Designing an antibody Fv against an Amycolatopsis anti-sigma factor antagonist

The target, an anti-sigma factor antagonist from Amycolatopsis: MPQAFATRWTREGSEVVVTIAGEVDLTTAPRVREAVKDARDSVAPVALTTVILDLSEVEHLDSLGLAVLVETAAECHSAEQALALVCPTPVVTRPLEMTGLDGILTITASLEEAREAARKYLSGKA

The starting Fv: VH: QVQLVQSGAEVKKPGASVKVSCKASGYTSVSPGVNWMRQAPGQGLEWMGWIDIVRDKATYADKFQGRVTFTLDTSISTAYMELSRLRSDDTAVYYCARIDPVPKGFLYWGQGTLVTVSS VL: DVVMTQSPLSLPVTLGQPASISCRSSQSLDQLVPINFLHWYLQKPGQSPQLLIYLVSNRASGVPDRFSGSGSGTDFTLKISRVEAEDVGVYYCMQNVGLPPTFGQGTKLEIK

A model of the two together, with the target as the first chain:
Amino acid sequence: MPQAFATRWTREGSEVVVTIAGEVDLTTAPRVREAVKDARDSVAPVALTTVILDLSEVEHLDSLGLAVLVETAAECHSAEQALALVCPTPVVTRPLEMTGLDGILTITASLEEAREAARKYLSGKA
Amino acid sequence: QVQLVQSGAEVKKPGASVKVSCKASGYTSVSPGVNWMRQAPGQGLEWMGWIDIVRDKATYADKFQGRVTFTLDTSISTAYMELSRLRSDDTAVYYCARIDPVPKGFLYWGQGTLVTVSS
Amino acid sequence: DVVMTQSPLSLPVTLGQPASISCRSSQSLDQLVPINFLHWYLQKPGQSPQLLIYLVSNRASGVPDRFSGSGSGTDFTLKISRVEAEDVGVYYCMQNVGLPPTFGQGTKLEIK
Repeated sequence: MPQAFATRWTREGSEVVVTIAGEVDLTTAPRVREAVKDARDSVAPVALTTVILDLSEVEHLDSLGLAVLVETAAECHSAEQALALVCPTPVVTRPLEMTGLDGILTITASLEEAREAARKYLSGKA
Repeated sequence: QVQLVQSGAEVKKPGASVKVSCKASGYTSVSPGVNWMRQAPGQGLEWMGWIDIVRDKATYADKFQGRVTFTLDTSISTAYMELSRLRSDDTAVYYCARIDPVPKGFLYWGQGTLVTVSS
Repeated sequence: DVVMTQSPLSLPVTLGQPASISCRSSQSLDQLVPINFLHWYLQKPGQSPQLLIYLVSNRASGVPDRFSGSGSGTDFTLKISRVEAEDVGVYYCMQNVGLPPTFGQGTKLEIK
């Protein structure tokens, strides 16, 4: 039984974690974009340091979903915020590798790894 | 202000190997990986592959698969490219480069390392 | 592999005049992801390449506004509104939407 599409997000201090489940395609990619925007807007821009997109429950990711990831990366970078992706499955890593986006986006296997990558990014901005 | 500093020029004989280093200094944690390119004399740029710093995973261009190895020493912020079984057409300037985390292409480049392969 | 074809390969220009460089890809760069991952580099004599324009039309930090980029799909253009002496070098377009990333063959800009 396919998992229904869902987004949720949590905030902890200067970090937001956006969790996406189900299929990301033409009909759902706008909802992913909206969830990311809502999460980032929940923290004042000067206080937000870290955005994590948890894609561990994504069952399909098409080109529109990939575009949302790239847009998010561009926005986070211009705001000097760390971005890391949690991508433990080939459902997400394969499309990223096929498009070369794994060379551009920070891909990790777990939430703990994503936090570590974000901390390293932020410390390098001293 | 990120600076990538590469090891010095090398002269090698056919059949040998070369190992080029690329040390990051200054503000260094802005991209997921180190890319390697080369440029033969009077020619254009050729991508050789990259190594993901976070996953410690190398991807090699098909042309170099089996002859090139990328490694990292994160304790000294240094990436390495080793090319084996050198031949005269491997004579080139080898560059390391890094992407800004935003998909801006290769923003930071090393100064280049000339490798000359001659008998 | 995506083949990037530049024209012209040699571009002599009088100081103060405009210059235009074309880059054409063998397949659409916005087909896999609807974003054109097309970038322009300048390699000045004796130097490493430096980024000029990213994602078709965005100037890299410190790049003068006389440089502009445009295009989509398979056809892209770099323009210099008024060429200055410091603009001499070889210009490359590059795509990185698929593997491997590939460069155009280069356009050598010279002052005549």

Binder residues are marked HC (heavy chain) or LC (light chain), and unmarked residues belong to the target. Numbering runs sequentially along each chain and follows no antibody scheme. All structures and binding outcomes here are computer predictions, not measurements.

At the start, CDR-L1 covers a largely hydrophobic helical patch formed by Leu66, Ala67, Val70, Thr99, Leu101 and Ile104. CDR-H3 shares this patch and reaches Ala74 and His77. In CDR-H2, HC Arg55 forms salt bridges with Glu97 and Asp102, and HC Lys57 with Glu97. This design serves as the first lead.

Candidate 1 combines HC p.Val54Ile and LC p.Val33Gln. HC Val54 only grazes Thr106, Ile107 and Thr108, whereas LC Val33 rests against Leu66, Ala67 and Thr99. The pair is predicted to impair binding severely and is dropped. No reliable bound structure emerges. A polar amide may suit the hydrophobic patch poorly, though either substitution could be responsible.

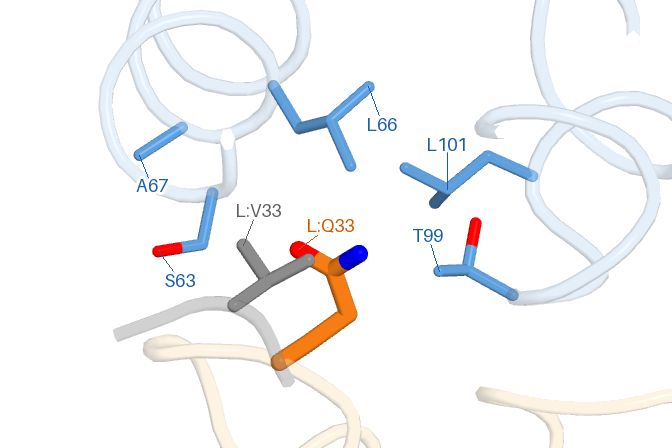
LC p.Val33Gln near Leu66, Ala67 and Thr99, with the old side chain gray, the new one orange and target residues blue. Only one of the repeated predictions is pictured each time, with dashes for its possible hydrogen bonds; the text counts only contacts that most of the models share.

Candidate 2 carries HC p.Ser29Phe and LC p.Leu32Tyr, in CDR-H1 and CDR-L1. HC Ser29 touches Tyr121, and LC Leu32 touches Thr99. Predicted binding is improved, and this becomes the current lead. LC Tyr32 keeps the Thr99 contact, while HC Phe29 has no stable partner in this model, so the contacts do not explain the gain.

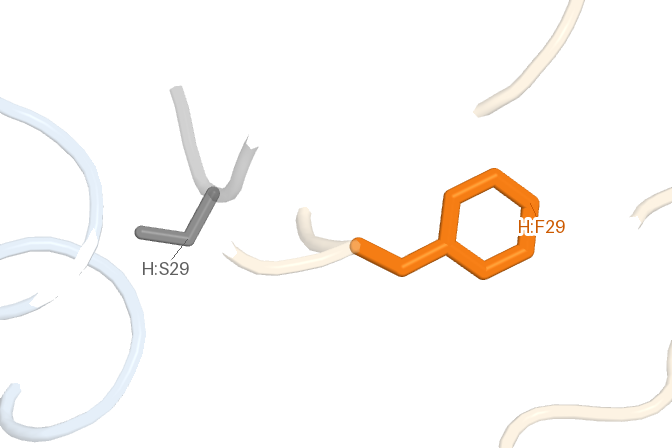
HC p.Ser29Phe, with the old binder overlaid on the new pose and no target residue near enough to draw.

Candidate 3 introduces HC p.Gly33Ala in CDR-H1 and HC p.Pro103Glu in CDR-H3. Neither old residue consistently touches the target in the current lead. Together the substitutions are predicted to boost binding greatly, and both are kept. HC Ala33 now meets Gly103, while HC Glu103 finds no lasting partner. Elsewhere, HC Thr28 gains a backbone-to-backbone hydrogen bond with Gly124, HC Trp50 reaches Gly100, and HC Ile53 reaches Ala126. The added methyl may fill space beside Gly103, but its effect is not isolated.

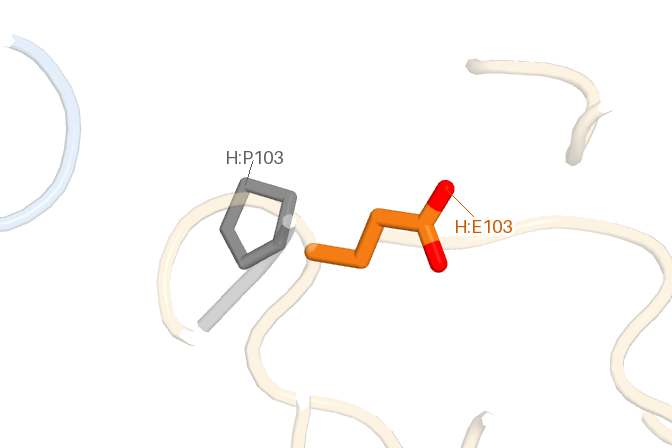
HC p.Pro103Glu, with no target residue within drawing range.

Candidate 4 has one CDR-H3 substitution, HC p.Lys104Thr. The lysine lies against Val70 and Ile104. The change is predicted to be helpful and joins the current lead. HC Thr104 touches only Ile104, and HC Pro101 gains Ala73, although some contacts lapse, including that of HC Ile99 with Ile104. A short, uncharged side chain probably suits this nonpolar surface better than a long, charged one.

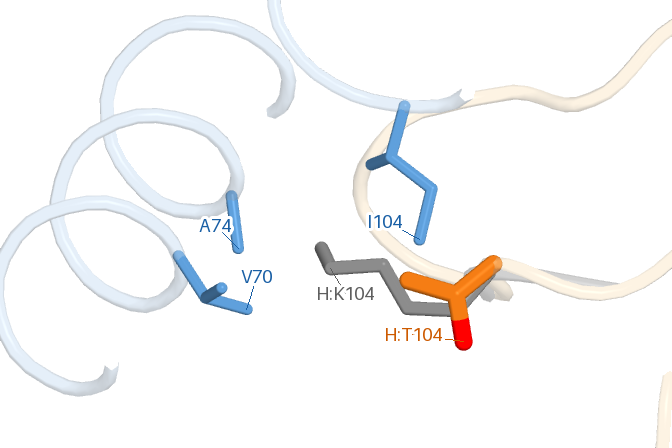
HC p.Lys104Thr beside Val70, Ala74 and Ile104.

Candidate 5 pairs HC p.Pro32Glu with LC p.Asn96Asp. HC Pro32 sits on Thr106, and LC Asn96, in CDR-L3, brushes Thr99. Predicted binding is sharply reduced, so the current lead stands. The complex cannot be modelled with confidence. Burying new carboxylates could be costly, as could losing the proline's restraint on CDR-H1.

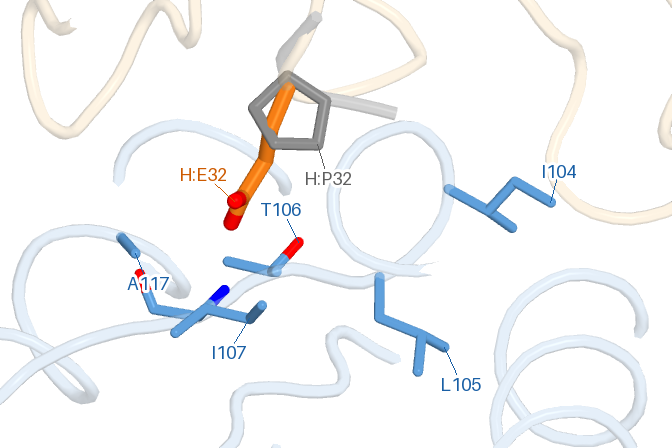
HC p.Pro32Glu overlaid on the earlier pose, near Ile104, Leu105, Thr106 and Ile107.

Candidate 6 exchanges two CDR-L1 residues through LC p.Tyr32Pro and LC p.Pro34Tyr. LC Tyr32 by now only skims Ser63, Leu66 and Thr99, while LC Pro34 fits against Ser63 and Ala67. The exchange is predicted to be very harmful and is discarded. There is no dependable pose to inspect, but moving a proline plausibly reshapes the loop that covers the hydrophobic patch.

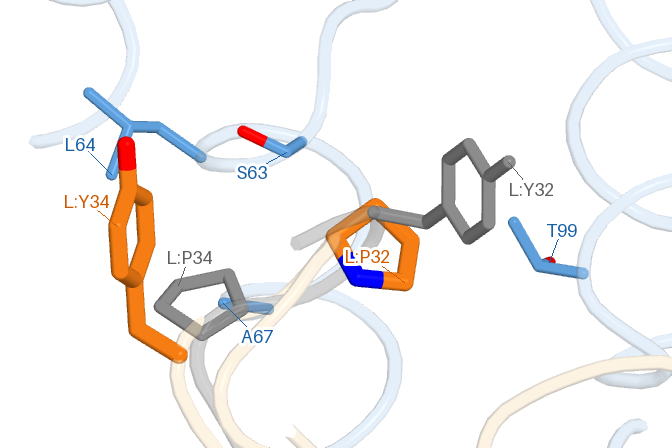
LC p.Tyr32Pro and LC p.Pro34Tyr with Ser63, Leu64, Ala67 and Thr99.

Candidate 7 makes LC p.Val33Ile and LC p.Ile35Met. LC Val33 contacts Leu66, Ala67 and Thr99, and LC Ile35 contacts Ala67 and Val70. Predicted binding is essentially unchanged, and the pair is not adopted. LC Ile33 trades Leu66 for Leu101, and LC Met35 holds only Val70. The patch seems to tolerate modest rearrangement when both side chains stay hydrophobic and still reach it.

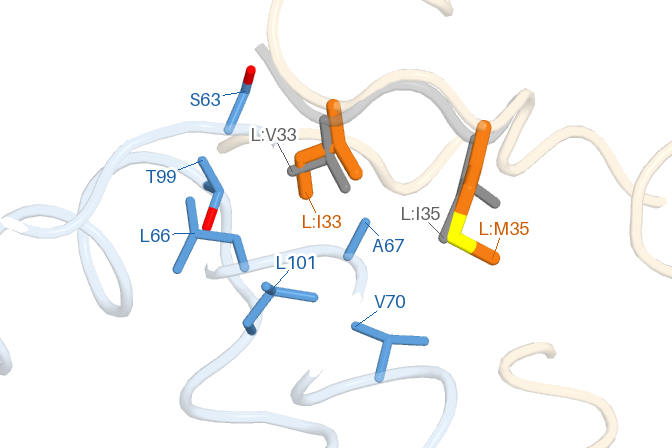
LC p.Val33Ile and LC p.Ile35Met among Leu66, Ala67, Val70, Thr99 and Leu101.

Candidate 8 contains LC p.Phe37Ile and LC p.Gly98Ala. LC Phe37, in CDR-L1, presses on Val70 and Ile104, while LC Gly98, in CDR-L3, lightly touches Met98 and Thr99. This combination is predicted to diminish binding greatly and is set aside. LC Ile37 loses both partners and merely grazes Leu101, whereas LC Ala98 keeps the same faint contacts. Loss of the ring's packing is the likelier cause.

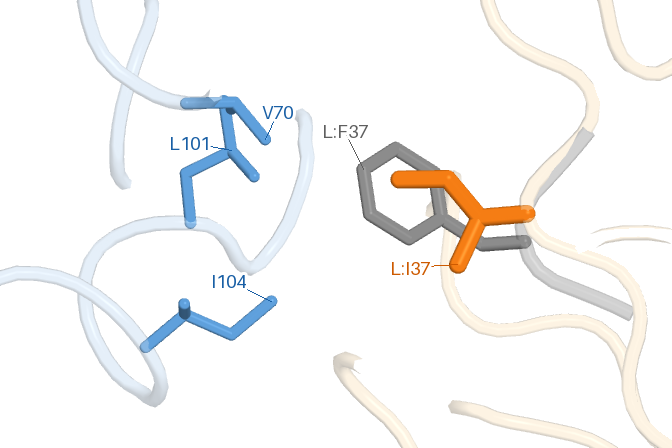
LC p.Phe37Ile facing Val70, Leu101 and Ile104.

Candidate 9 tests LC p.Phe37Trp alone, enlarging the ring that meets Val70 and Ile104. It is predicted to impair binding strongly, and the phenylalanine stays. LC Trp37 keeps both partners and adds Leu101, but LC Ile35 loses Ala67, HC Pro101 loses Ala73, and other heavy-chain contacts rearrange. The bulkier indole may push its neighbours out of place, so touching more of the target need not mean a better fit.

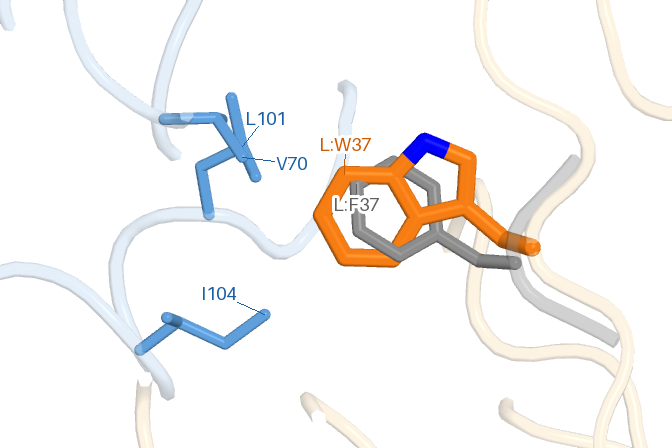
LC p.Phe37Trp facing Val70, Leu101 and Ile104.

Candidate 10 joins HC p.Asp100Tyr to LC p.Val33Ala. HC Asp100, in CDR-H3, lies against His77, and LC Val33 against Leu66, Ala67 and Thr99. Predicted binding is much reduced, and neither is kept. The pose shifts: HC Tyr100 meets Tyr121, LC Ala33 has no firm contact, and the CDR-H1 hydrogen bonds to Gly124 and Ile104 disappear. Alanine may be too short for its site, tyrosine too large, or both.

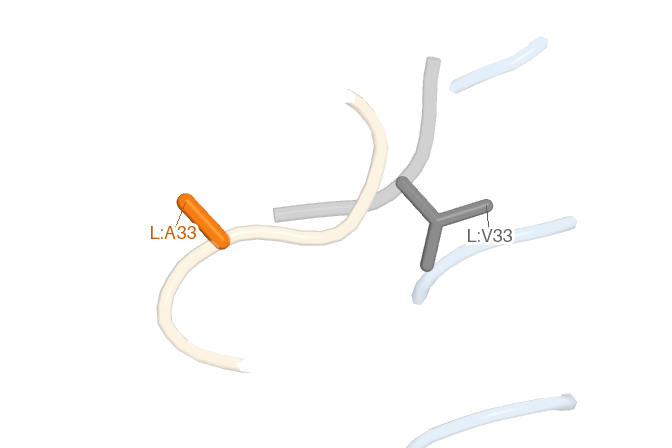
LC p.Val33Ala, with the old binder overlaid on the new pose and no target residue near enough to draw.

Candidate 11 brings HC p.Arg98Met and LC p.Ile35Val. HC Arg98, at the base of CDR-H3, just reaches Ala126, and LC Ile35 covers Ala67 and Val70. The pair is predicted to be highly harmful, leaving the current lead in place. Neither new residue holds a contact, and the same CDR-H1 hydrogen bonds are lost. Valine may lack the reach of isoleucine or methionine, and the arginine may support loop shape.

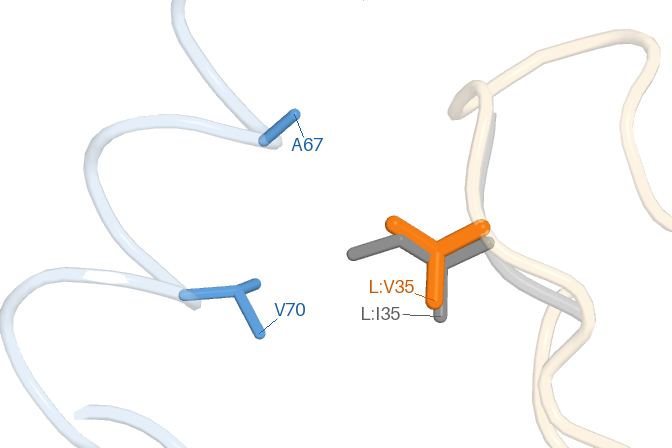
LC p.Ile35Val beside Ala67 and Val70.

Candidate 12 combines HC p.Thr28Asp and HC p.Trp50Val. HC Thr28 bonds through its backbone to Gly124 and touches Ala126, while HC Trp50 spans Gly100, Asp102 and Gly103. These substitutions are predicted to diminish binding severely and are rejected. No trustworthy pose results. Aspartate could in principle keep a backbone bond, so suspicion falls more on losing the broad ring that lies over the target's glycines.

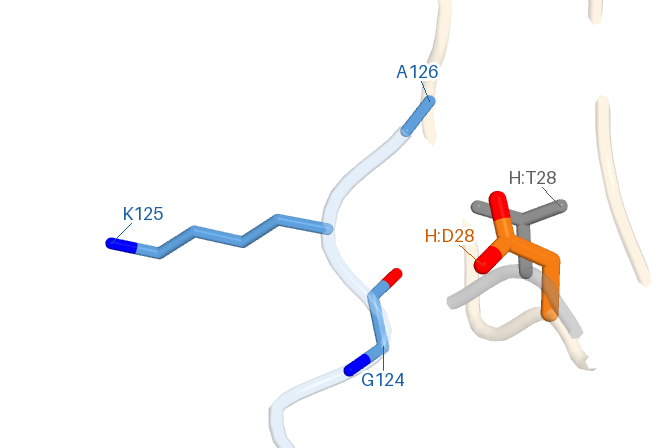
HC p.Thr28Asp overlaid on the earlier pose, near Gly124, Lys125 and Ala126.

Candidate 13 carries HC p.Phe29His and LC p.Val33Arg. In the current lead, HC Phe29 rests on Tyr121 and Leu122, and LC Val33 on Leu66, Ala67 and Thr99. Predicted binding is greatly reduced, and the pair is dropped. HC His29 touches His77 and hydrogen-bonds to Tyr121, but LC Arg33 finds no stable partner. A charge at the hydrophobic patch is a likely liability, although the histidine may contribute.

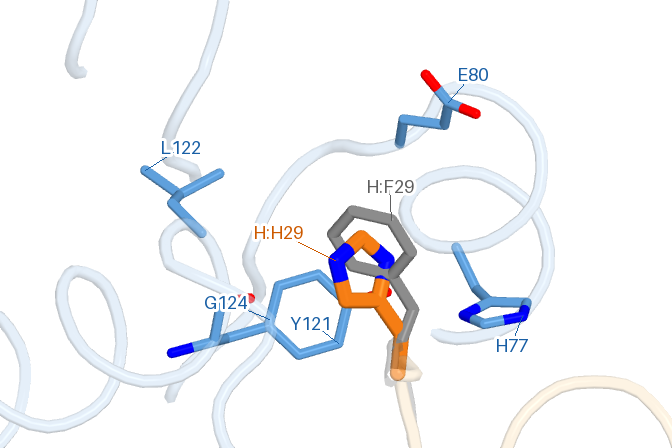
HC p.Phe29His near His77, Tyr121 and Leu122.

Candidate 14 makes HC p.Pro32Val and LC p.Phe37Leu. The proline contacts Thr106, and the phenylalanine contacts Val70 and Ile104. The combination is predicted to impair binding heavily and is not retained. HC Val32 keeps Thr106, but LC Leu37 only brushes Leu101, and HC Ser31 loses its hydrogen bond to Ile104. As in candidate 8, a branched aliphatic side chain seems unable to replace the ring, though a looser CDR-H1 could also matter.

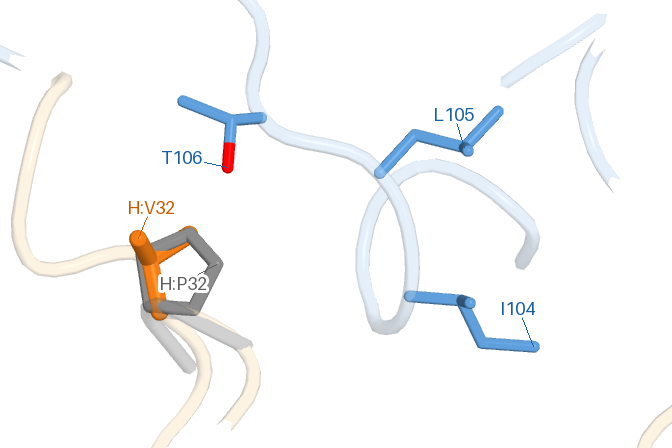
HC p.Pro32Val beside Ile104, Leu105 and Thr106.

Candidate 15 has the single substitution HC p.Ser31Leu. This CDR-H1 serine nestles against Ile104 and hydrogen-bonds to its backbone. The change is predicted to be harmful, so the serine remains. HC Leu31 only skims His77, and the loop rearranges, with HC Val30 replacing HC Phe29 on Tyr121 and HC Thr28 losing its bond to Gly124. The small hydroxyl side chain probably helps position the whole loop.

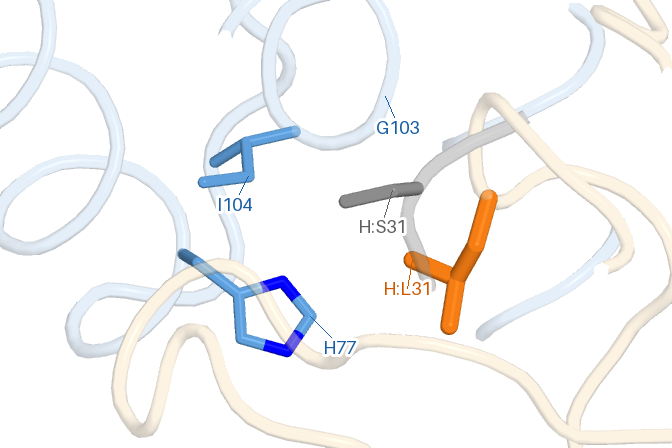
HC p.Ser31Leu with His77, Gly103 and Ile104.

Candidate 16 pairs HC p.Ser31Phe with LC p.Asn96Ser. HC Ser31 bonds to the Ile104 backbone, and LC Asn96 grazes Thr99. Predicted binding is steeply reduced, and the current lead holds. HC Phe31 takes over Tyr121 from HC Phe29, the bonds to Ile104 and Gly124 vanish, and LC Ser96 still grazes Thr99. Disruption of CDR-H1 is again plausible, although the light-chain substitution cannot be cleared.

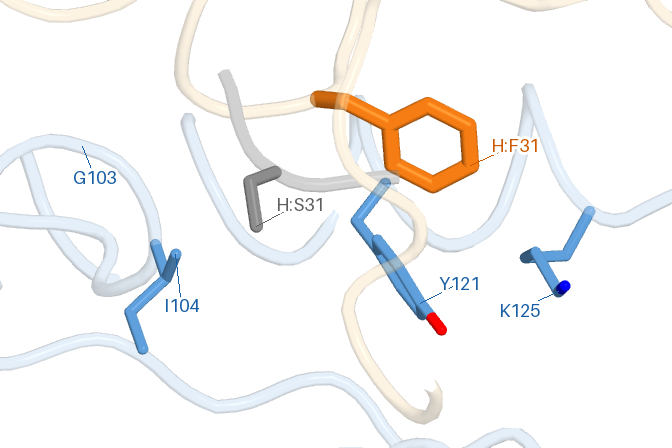
HC p.Ser31Phe with Gly103, Ile104, Tyr121 and Lys125.

The best design overall is candidate 4, whose predicted binding is greatly improved over the start and whose interface is modelled with confidence. It carries HC p.Ser29Phe, HC p.Gly33Ala, HC p.Pro103Glu, HC p.Lys104Thr and LC p.Leu32Tyr.

Its sequence: VH: QVQLVQSGAEVKKPGASVKVSCKASGYTFVSPAVNWMRQAPGQGLEWMGWIDIVRDKATYADKFQGRVTFTLDTSISTAYMELSRLRSDDTAVYYCARIDPVETGFLYWGQGTLVTVSS VL: DVVMTQSPLSLPVTLGQPASISCRSSQSLDQYVPINFLHWYLQKPGQSPQLLIYLVSNRASGVPDRFSGSGSGTDFTLKISRVEAEDVGVYYCMQNVGLPPTFGQGTKLEIK

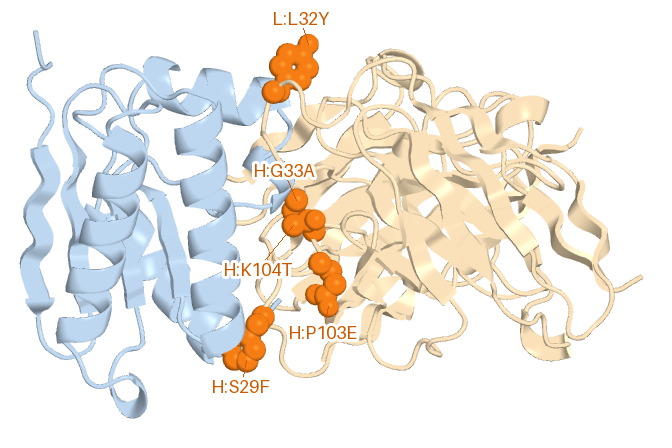
The final complex, with the target pale blue, the binder pale orange and side chains that differ from the start as orange spheres.

On this target's helical patch, the predictions favor closely sized hydrophobic side chains: valine or isoleucine at LC 33, isoleucine or methionine at LC 35, and phenylalanine at LC 37. Around Gly103 and Ile104 they favor small residues, namely HC Ser31 with its hydrogen bond, HC Thr104 and possibly HC Ala33. Only the preferences at HC 31, HC 104 and LC 37 rest on single substitutions.

The best model also keeps HC Trp50 over the target's glycines, HC Phe29 on Tyr121, the HC Thr28 backbone bond to Gly124, and CDR-H3 against His77. HC Arg55 and HC Lys57 supply positive charge to the acidic Glu97 and Asp102 region, though neither is varied here. The predictions argue against polar or very small residues at LC 33, shortening LC 35, resizing the LC 37 ring, adding bulk at HC 31, and removing HC Trp50, HC Pro32 or LC Pro34.